The target was a DUF7344 domain-containing protein from Natronolimnobius.

Target sequence: MNRTDTVHILASADRQIVLDELLVRNEELAVETLSEIVAARRHKLSPESVTETMVKQAQIRLVHEHLPTLADAGIINVSWSTQTITLCDGENTTRLLETAAELDNWPPADLQEPSRRKH

Starting nanobody, numbered sequentially along its chain: QVQLQESGGGVVGPGGSLRLACAFSGRISDNLLVAWFRQTPGEERDFVAAITSDGEVTSYGDFVEGRFTITRDNAKNTVNLQMNFLKPEDTADYYCAAGDERKLGPDYEYWGQGTQVTVSS

A model of the two together, with the target as the first chain:
């Protein structure tokens, strides 16, 4: 995976949120759970304040664009039968994260709080 | 069972407009999500747009960049895709697809036959 591909992947706020959550949690996530997280972070709301409409909008974008993009790049594994996602532990993921660390805007602005991310 | 039929494809010049329609019939559930995809020969299918059963939630692929608008008329059982400022790279077969909005995944249950859009210089 070249640098142009990594920059393209990181150009989406939703994809940045997905990567950050998978790194922080270091566990398998349900698509619905990830959709709730993306909706909350995009709107800067607590999970309890997120509406079903916001979650559905995030889920549609995740399912059709963001998850396939990340999976095709070898960054995540998606199981559609169980509706679950894991981060791939491989060269492409390592290279993507190295590129992300070089960017001033990584993670997304709502994710730059010190208490949330530990390097 | 749901059946889908696309119409409105054709040939236009760059910067032109087309309006695609997807007519759906059969057993129409209250949770029918309708989406548009496009595909060029030898390439993977691209997500274009989706609209929920009540018309309240829409989503677009990044390449759309505000140029397309998806709308839904449940009285006529149609979904429309208004395509403006068309570029040669928009040339593709456009497919309407439908599935249960409560069980979202990359594979839709119902597909139309496709309608060709050609944007030529």
């Amino acid at each position: 995976m070249n640098r142009t591909d990594t920059v393209h992947i990181l150009a989406s706020a939703d994809r940045q949120i997905v990567l950050d959550e998978l790194l922080v949690r270091n566990e398998e996530l349900a698509v619905e759970t990830l959709s709730e997280i993306v909706a909350a972070r995009r709107h800067k709301l607590s999970p309890e304040s997120v509406t079903e409409t916001m979650v559905k909008q995030a889920q549609i974008r995740l399912v059709h664009e963001h998850l396939p993009t990340l999976a095709d790049a070898g960054i995540i594994n998606v199981s559609w039968s169980t509706q679950t996602i894991t981060l791939c532990d491989g060269e492409n993921t390592t290279r993507l994260l190295e590129t992300a660390a070089e960017l001033d805007n990584w993670p997304p602005a709502d994710l730059q709080e010190p208490s949330r991310r530990k390097h | 069972q749901v059946q889908l039929q696309e119409s409105g494809g054709g040939v236009v010049g760059p910067g032109g407009s087309l309006r695609l329609a997807c007519a759906f019939s059969g057993r129409i559930s209250d949770n029918l999500l309708v989406a548009w995809f496009r595909q060029t020969p030898g390439e993977e299918r691209d997500f274009v747009a989706a609209i929920t059963s009540d018309g309240e939630v829409t989503s677009y692929g990044d390449f759309v960049e505000g140029r397309f608008t998806i709308t839904r008329d449940n009285a006529k059982n149609t979904v429309n895709l208004q395509m403006n400022f068309l570029k040669p790279e928009d040339t593709a077969d456009y497919y309407c697809a439908a599935g249960d909005e409560r069980k979202l995944g990359p594979d839709y249950e119902y597909w139309g036959q496709g309608t060709q859009v050609t944007v030529s210089s």

Every structure and every effect on binding described here was predicted by computation, and none was measured.

## Design 1: L104I/G105V/D107Y

The substitutions L104I/G105V/D107Y all lay in the binder's CDR3 loop. Leu104 had packed against target Gln59, Ile60 and Val63, with a backbone hydrogen bond to Gln83. Gly105 had grazed target Val63, His64 and Trp80, while Asp107 had no lasting contact.

The design outperformed the starting nanobody in silico and became the running best. Ile104 kept the leucine's contacts and added target Lys56, Val105 additionally brushed target Gln83, and Tyr107 just reached target Trp80. Binder Pro106 also settled against target Val63. Fuller packing probably helped, though this comparison could not single out one substitution.

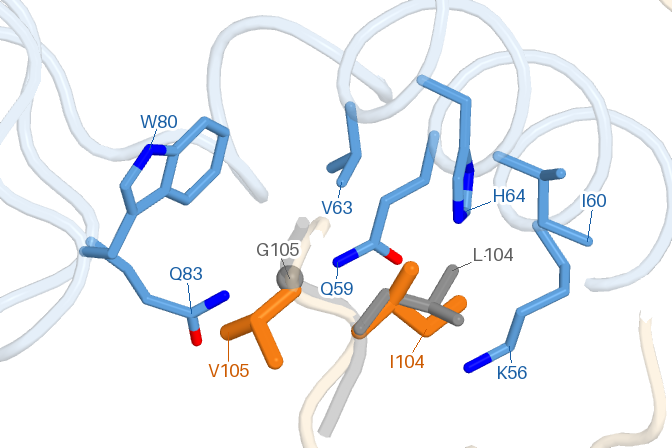
L104I and G105V, with old side chains in gray, new ones in orange, and target residues including Lys56, Val63 and Trp80 in blue. In every panel, a dashed line is a polar contact in that particular model; the text counts only contacts that most of the models share.

## Design 2: K103Y/I104T

K103Y/I104T changed two CDR3 neighbours: Lys103, which had lightly touched target Gln83, and Ile104, which had lain against target Lys56, Gln59, Ile60 and Val63.

In silico, the pair underperformed the running best and was dropped. Tyr103 found no stable partner, and Thr104 only packed against target Gln59 and hydrogen-bonded to Gln83. A small, polar threonine may have covered this partly hydrophobic patch poorly, although the tyrosine could also have contributed.

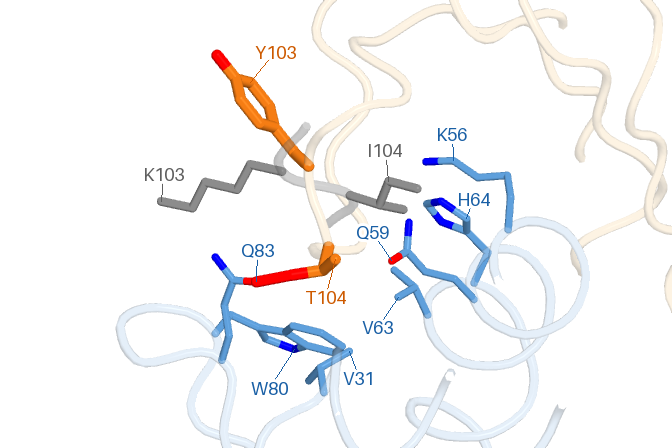
K103Y/I104T with target residues including Gln59, Val63 and Gln83.

## Design 3: I104M

I104M put a flexible, unbranched side chain where the binder's isoleucine had met the target helix from Lys56 to Val63.

The result matched the running best in silico, so isoleucine stayed. Met104 kept the backbone bond to target Gln83 but packed only against Gln59. Elsewhere, binder Ser59 gained a hydrogen bond to the backbone of target Gln57, and binder Asp62 gained one to target Ser12. These bonds may have offset the reduced packing.

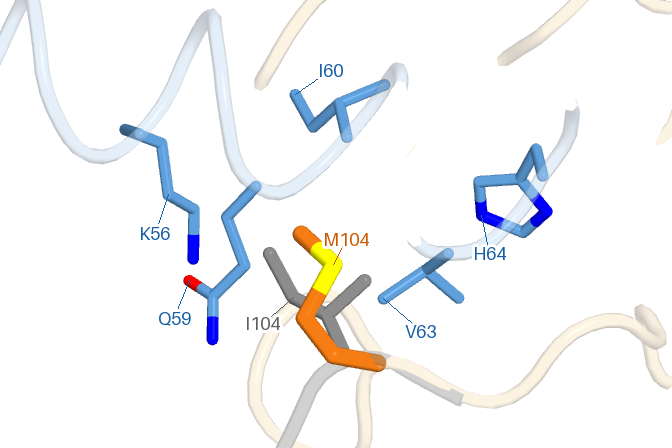
I104M beside target Lys56, Gln59, Ile60, Val63 and His64.

## Design 4: S59A/V105T

S59A/V105T involved two binder loops. In CDR2, Ser59 had rested on target Ile60; in CDR3, Val105 had skimmed target Val63, His64, Trp80 and Gln83.

This combination outperformed the running best in silico, and both substitutions were carried forward. Each new residue kept the same partners, so the contacts did not explain the gain. Alanine may have suited the nonpolar target Ile60 better than a serine hydroxyl did, but its effect was not separated from that of Thr105.

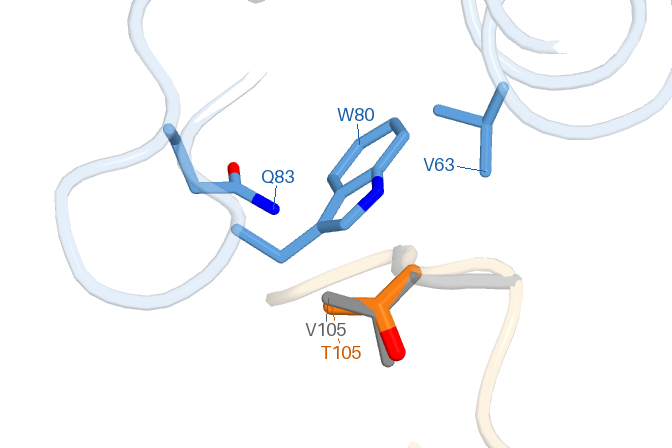
V105T with target Val63, Trp80 and Gln83.

## Design 5: E109D

E109D shortened an acidic CDR3 side chain that had made no persistent contact with the target.

Performance in silico was essentially unchanged, and the running best kept Glu109. The aspartate also stayed clear of the target, which presumably made the difference in length unimportant.

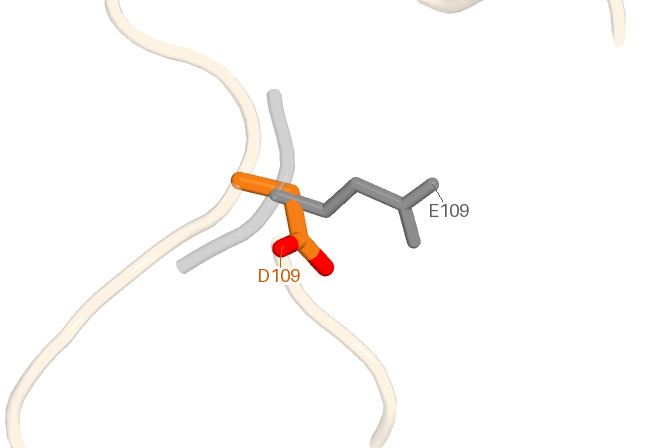
E109D, with no target residue near enough to draw.

## Design 6: I104L

I104L restored the binder's original leucine. In the running best, Ile104 had packed against target Gln59, Ile60 and Val63 and made a backbone hydrogen bond to Gln83.

The reversion underperformed in silico and was discarded. Leu104 kept the hydrogen bond but lost target Ile60, and binder Pro106 came away from target Val63. Because leucine and isoleucine are isomers, the result pointed to shape: leucine's branch, one carbon farther from the backbone, may have fitted awkwardly where isoleucine or a pliable methionine could be accommodated.

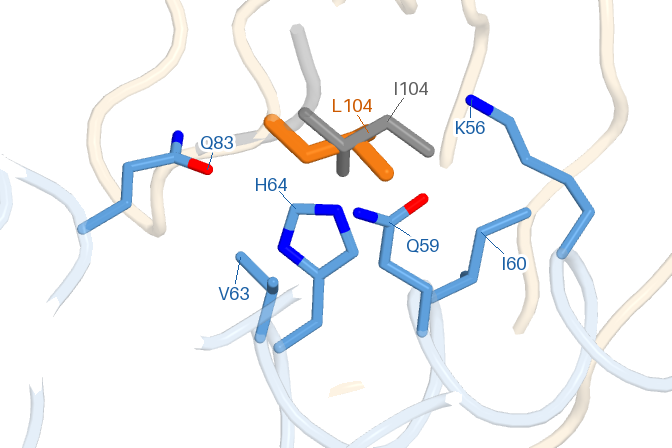
I104L among target residues including Gln59, Ile60, Val63 and Gln83.

## Design 7: V57L/Y107I

V57L/Y107I enlarged CDR2 Val57, which had sat against target Thr53, Lys56 and Gln57, and replaced CDR3 Tyr107, which by now packed against target Trp80.

The design underperformed the running best in silico by a wide margin, and neither substitution was kept. Leu57 retained the valine's partners, whereas Ile107 had no steady contact. Losing aromatic packing against the tryptophan was a plausible cause, but crowding by the larger leucine could not be excluded.

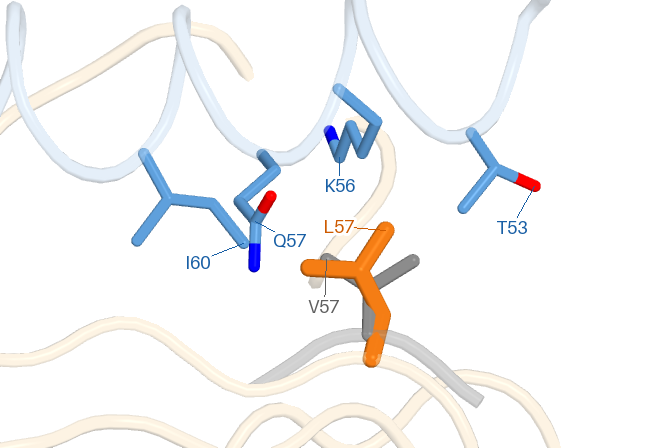
V57L beside target Thr53, Lys56, Gln57 and Ile60.

## Design 8: Y108H

Y108H placed a smaller ring in CDR3, where Tyr108 had both packed against and hydrogen-bonded to target His64.

Histidine outperformed tyrosine in silico and entered the running best. It preserved both interactions with target His64. Binder Ala59 gained packing with target Arg61, and binder Lys103 bonded to the backbone of target Ser81, although binder Pro106 lost target Val63. A less bulky residue may have let the surrounding loops seat more comfortably.

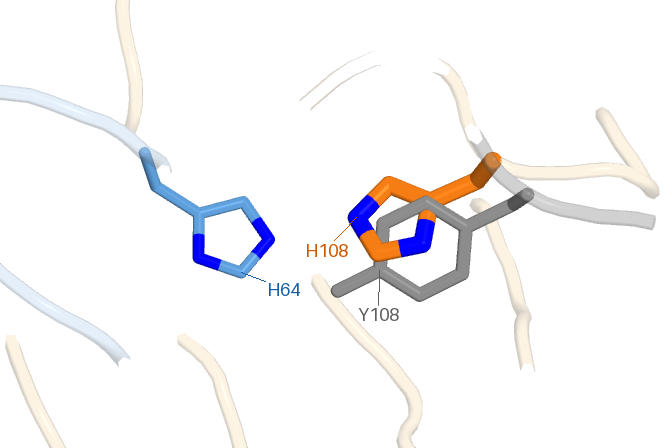
Y108H next to target His64.

## Design 9: I104M

I104M was tried again, now in a binder whose Ile104 had packed against target Gln59 and Val63 and held the backbone bond to Gln83.

The design came out level with the running best in silico and was not adopted. Met104 kept those contacts and added target Ile60 and His64. Binder Leu33, Thr52 and Pro106 also reached target Ile60, Lys56 and Pro68, respectively. More contacts thus brought no clear predicted benefit, perhaps because ordering a flexible side chain carries a cost.

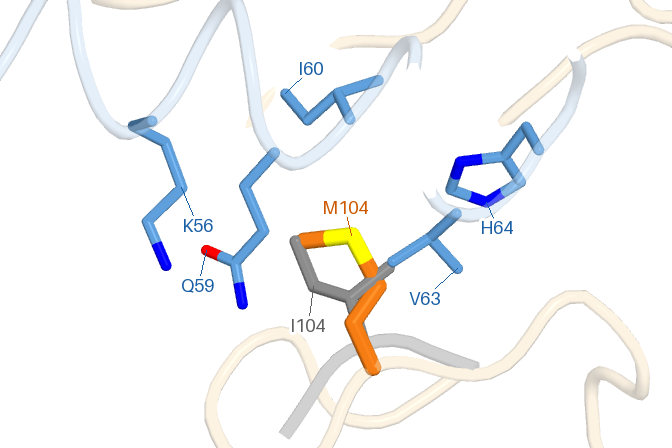
I104M with target Lys56, Gln59, Ile60, Val63 and His64.

## Design 10: T105G/H108Y

T105G/H108Y returned two CDR3 positions to their starting residues. Thr105 had loosely contacted target Val63, His64, Trp80 and Gln83, and His108 had packed against and hydrogen-bonded to target His64.

Together they severely underperformed the running best in silico and were rejected. Tyr108 kept the histidine's interactions, while Gly105 no longer reached target Gln83, against which binder Ile104 now packed. Farther away, binder Phe37 lost target His64, binder Val57 lost target Thr53, and binder Asp62 lost its backbone bond to target Glu65. Design 8 suggested that tyrosine explained part of the decline; glycine may have added to it by loosening the loop.

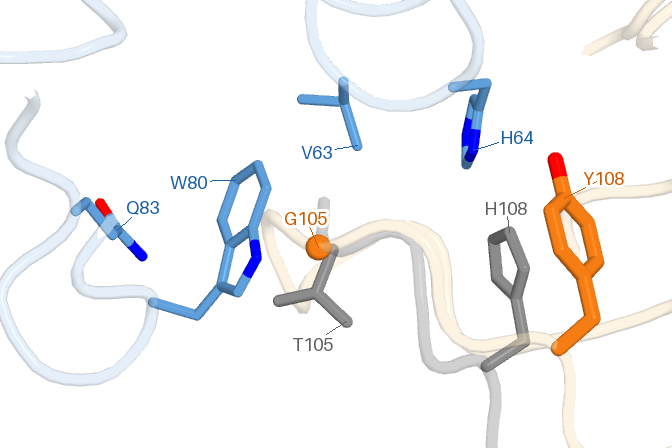
T105G/H108Y with target Val63, His64, Trp80 and Gln83.

## Design 11: A59R

A59R introduced a long, positively charged side chain into CDR2, where Ala59 had nestled against target Ile60 and Arg61.

In silico, arginine greatly underperformed alanine, leaving the running best intact. Arg59 kept both partners and added packing and a hydrogen bond with target Gln57. However, binder Thr58 lost its backbone bond to that glutamine, and binder Asp62 stopped packing against target Glu65. The arginine's bulk probably disturbed its neighbours, and its charge may have been unwelcome beside target Arg61.

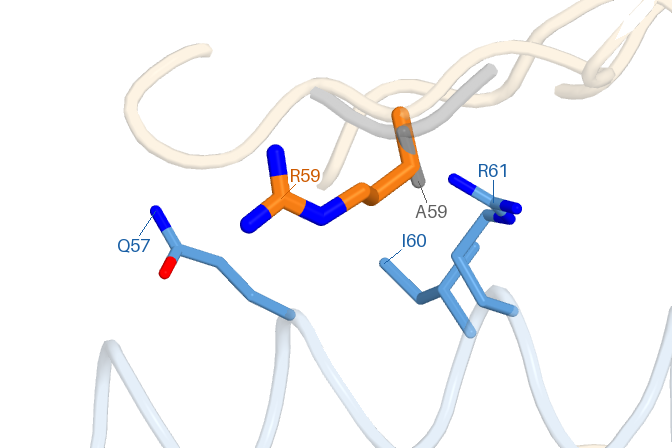
A59R beside target Gln57, Ile60 and Arg61.

## Design 12: R102K

R102K exchanged one basic residue for another in CDR3, where Arg102 had lacked a regular target partner.

The design performed on a par with the running best in silico, and arginine was retained. Lys102 was similarly unengaged, so the target probably saw little difference.

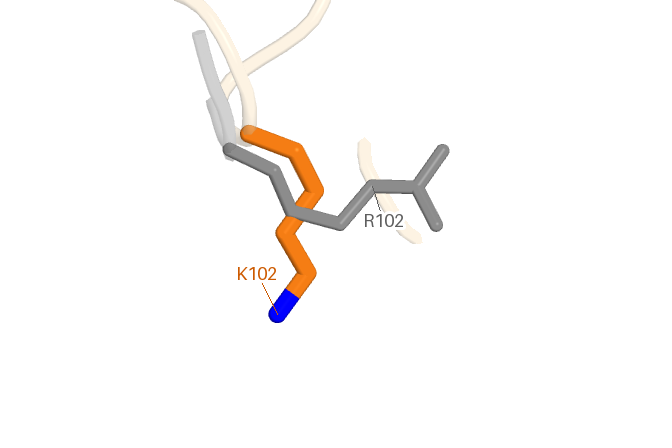
R102K, with no target residue within drawing range.

## Design 13: K103T

K103T removed a CDR3 lysine that had packed against target Gln83 and hydrogen-bonded to the backbone of target Ser81.

It neither outperformed nor underperformed the running best in silico, and lysine stayed. Thr103 only grazed target Gln83, and target Arg61 lost both its packing with binder Ala59 and a salt bridge with binder Asp62. These interactions apparently added little to predicted binding.

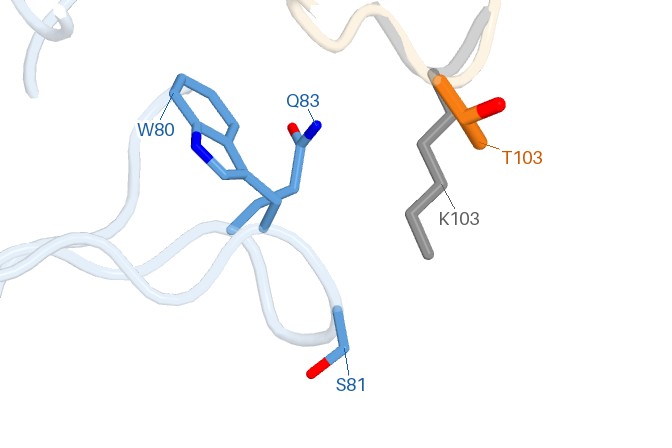
K103T with target Trp80, Ser81 and Gln83.

## Design 14: E101S

E101S removed a negative charge from CDR3, where Glu101 had formed a backbone hydrogen bond with target Lys56.

The outcome in silico was comparable to the running best, which kept Glu101. Ser101 made the same bond, suggesting that the acidic side chain was dispensable in this setting.

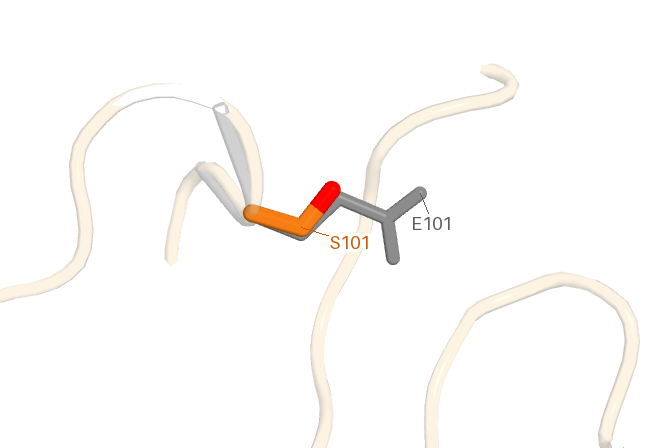
E101S, shown without any target residue.

## Design 15: H108M

H108M replaced the CDR3 histidine, which had packed against and hydrogen-bonded to target His64, with a flexible, nonpolar residue.

The methionine design outperformed the running best in silico and took its place. Met108 packed against target His64 without a hydrogen bond. Binder Phe47 gained target Ile60, binder Asp62 bonded to target Ser12, and binder Ile104 traded target Val63 for Val31, while binder Lys103 released target Ser81 and Gln83. Across tyrosine, histidine and methionine, an adaptable fit seemed to matter more than hydrogen bonding.

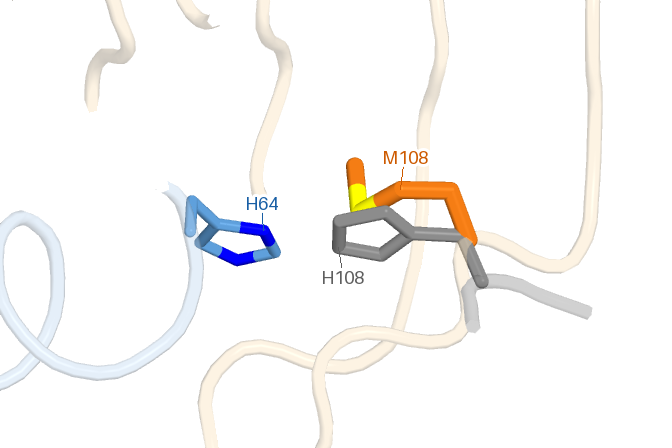
H108M next to target His64.

## Design 16: T58A

T58A trimmed a CDR2 residue that had made a backbone hydrogen bond to target Gln57.

The substitution was neutral in silico, and the running best kept Thr58. Ala58 preserved the bond, presumably because it did not require the threonine side chain. Binder Asp62 also came near the like-charged target Asp14, without an evident penalty.

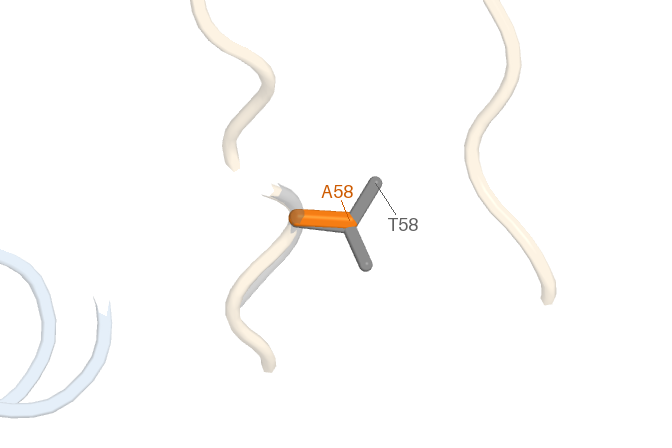
T58A, with no target residue close enough to appear.

## The final design and the target's preferences

Design 15 was the best overall and far outperformed the starting nanobody in silico. It carried S59A/L104I/G105T/D107Y/Y108M, and its interface was predicted with confidence.

Final sequence: QVQLQESGGGVVGPGGSLRLACAFSGRISDNLLVAWFRQTPGEERDFVAAITSDGEVTAYGDFVEGRFTITRDNAKNTVNLQMNFLKPEDTADYYCAAGDERKITPYMEYWGQGTQVTVSS

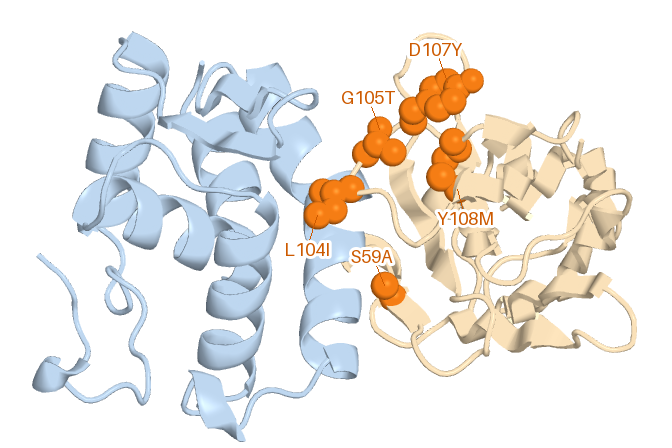
The final complex, with the target in pale blue, the binder in pale orange, and side chains that differ from the start as orange spheres.

The predictions favored a binder that covered the target helix from Thr53 to Glu65, together with nearby Trp80 and Gln83. Binder Val57, Thr58 and Ala59 lay along that helix, while framework Phe37, Phe47 and Asp62 met it around target His64 and Glu65. From CDR3, Ile104 contacted target Val31, Gln59 and Gln83, Pro106 contacted target Val63 and Trp80, and Met108 contacted target His64.

The preferred binder side chains were isoleucine or methionine at 104 and, at 108, methionine over histidine over tyrosine. A small residue suited position 59. Valine at 57, threonine at 105 and tyrosine at 107 were also supported, but only by combined substitutions. Positions 58, 101, 102, 103 and 109 tolerated the replacements tried.

The predictions argued against leucine at 104 and the pair K103Y/I104T, and most strongly against arginine at 59 and the pairs V57L/Y107I and T105G/H108Y. Overall, they favored well-fitted, largely nonpolar side chains over added bulk or extra hydrogen bonds.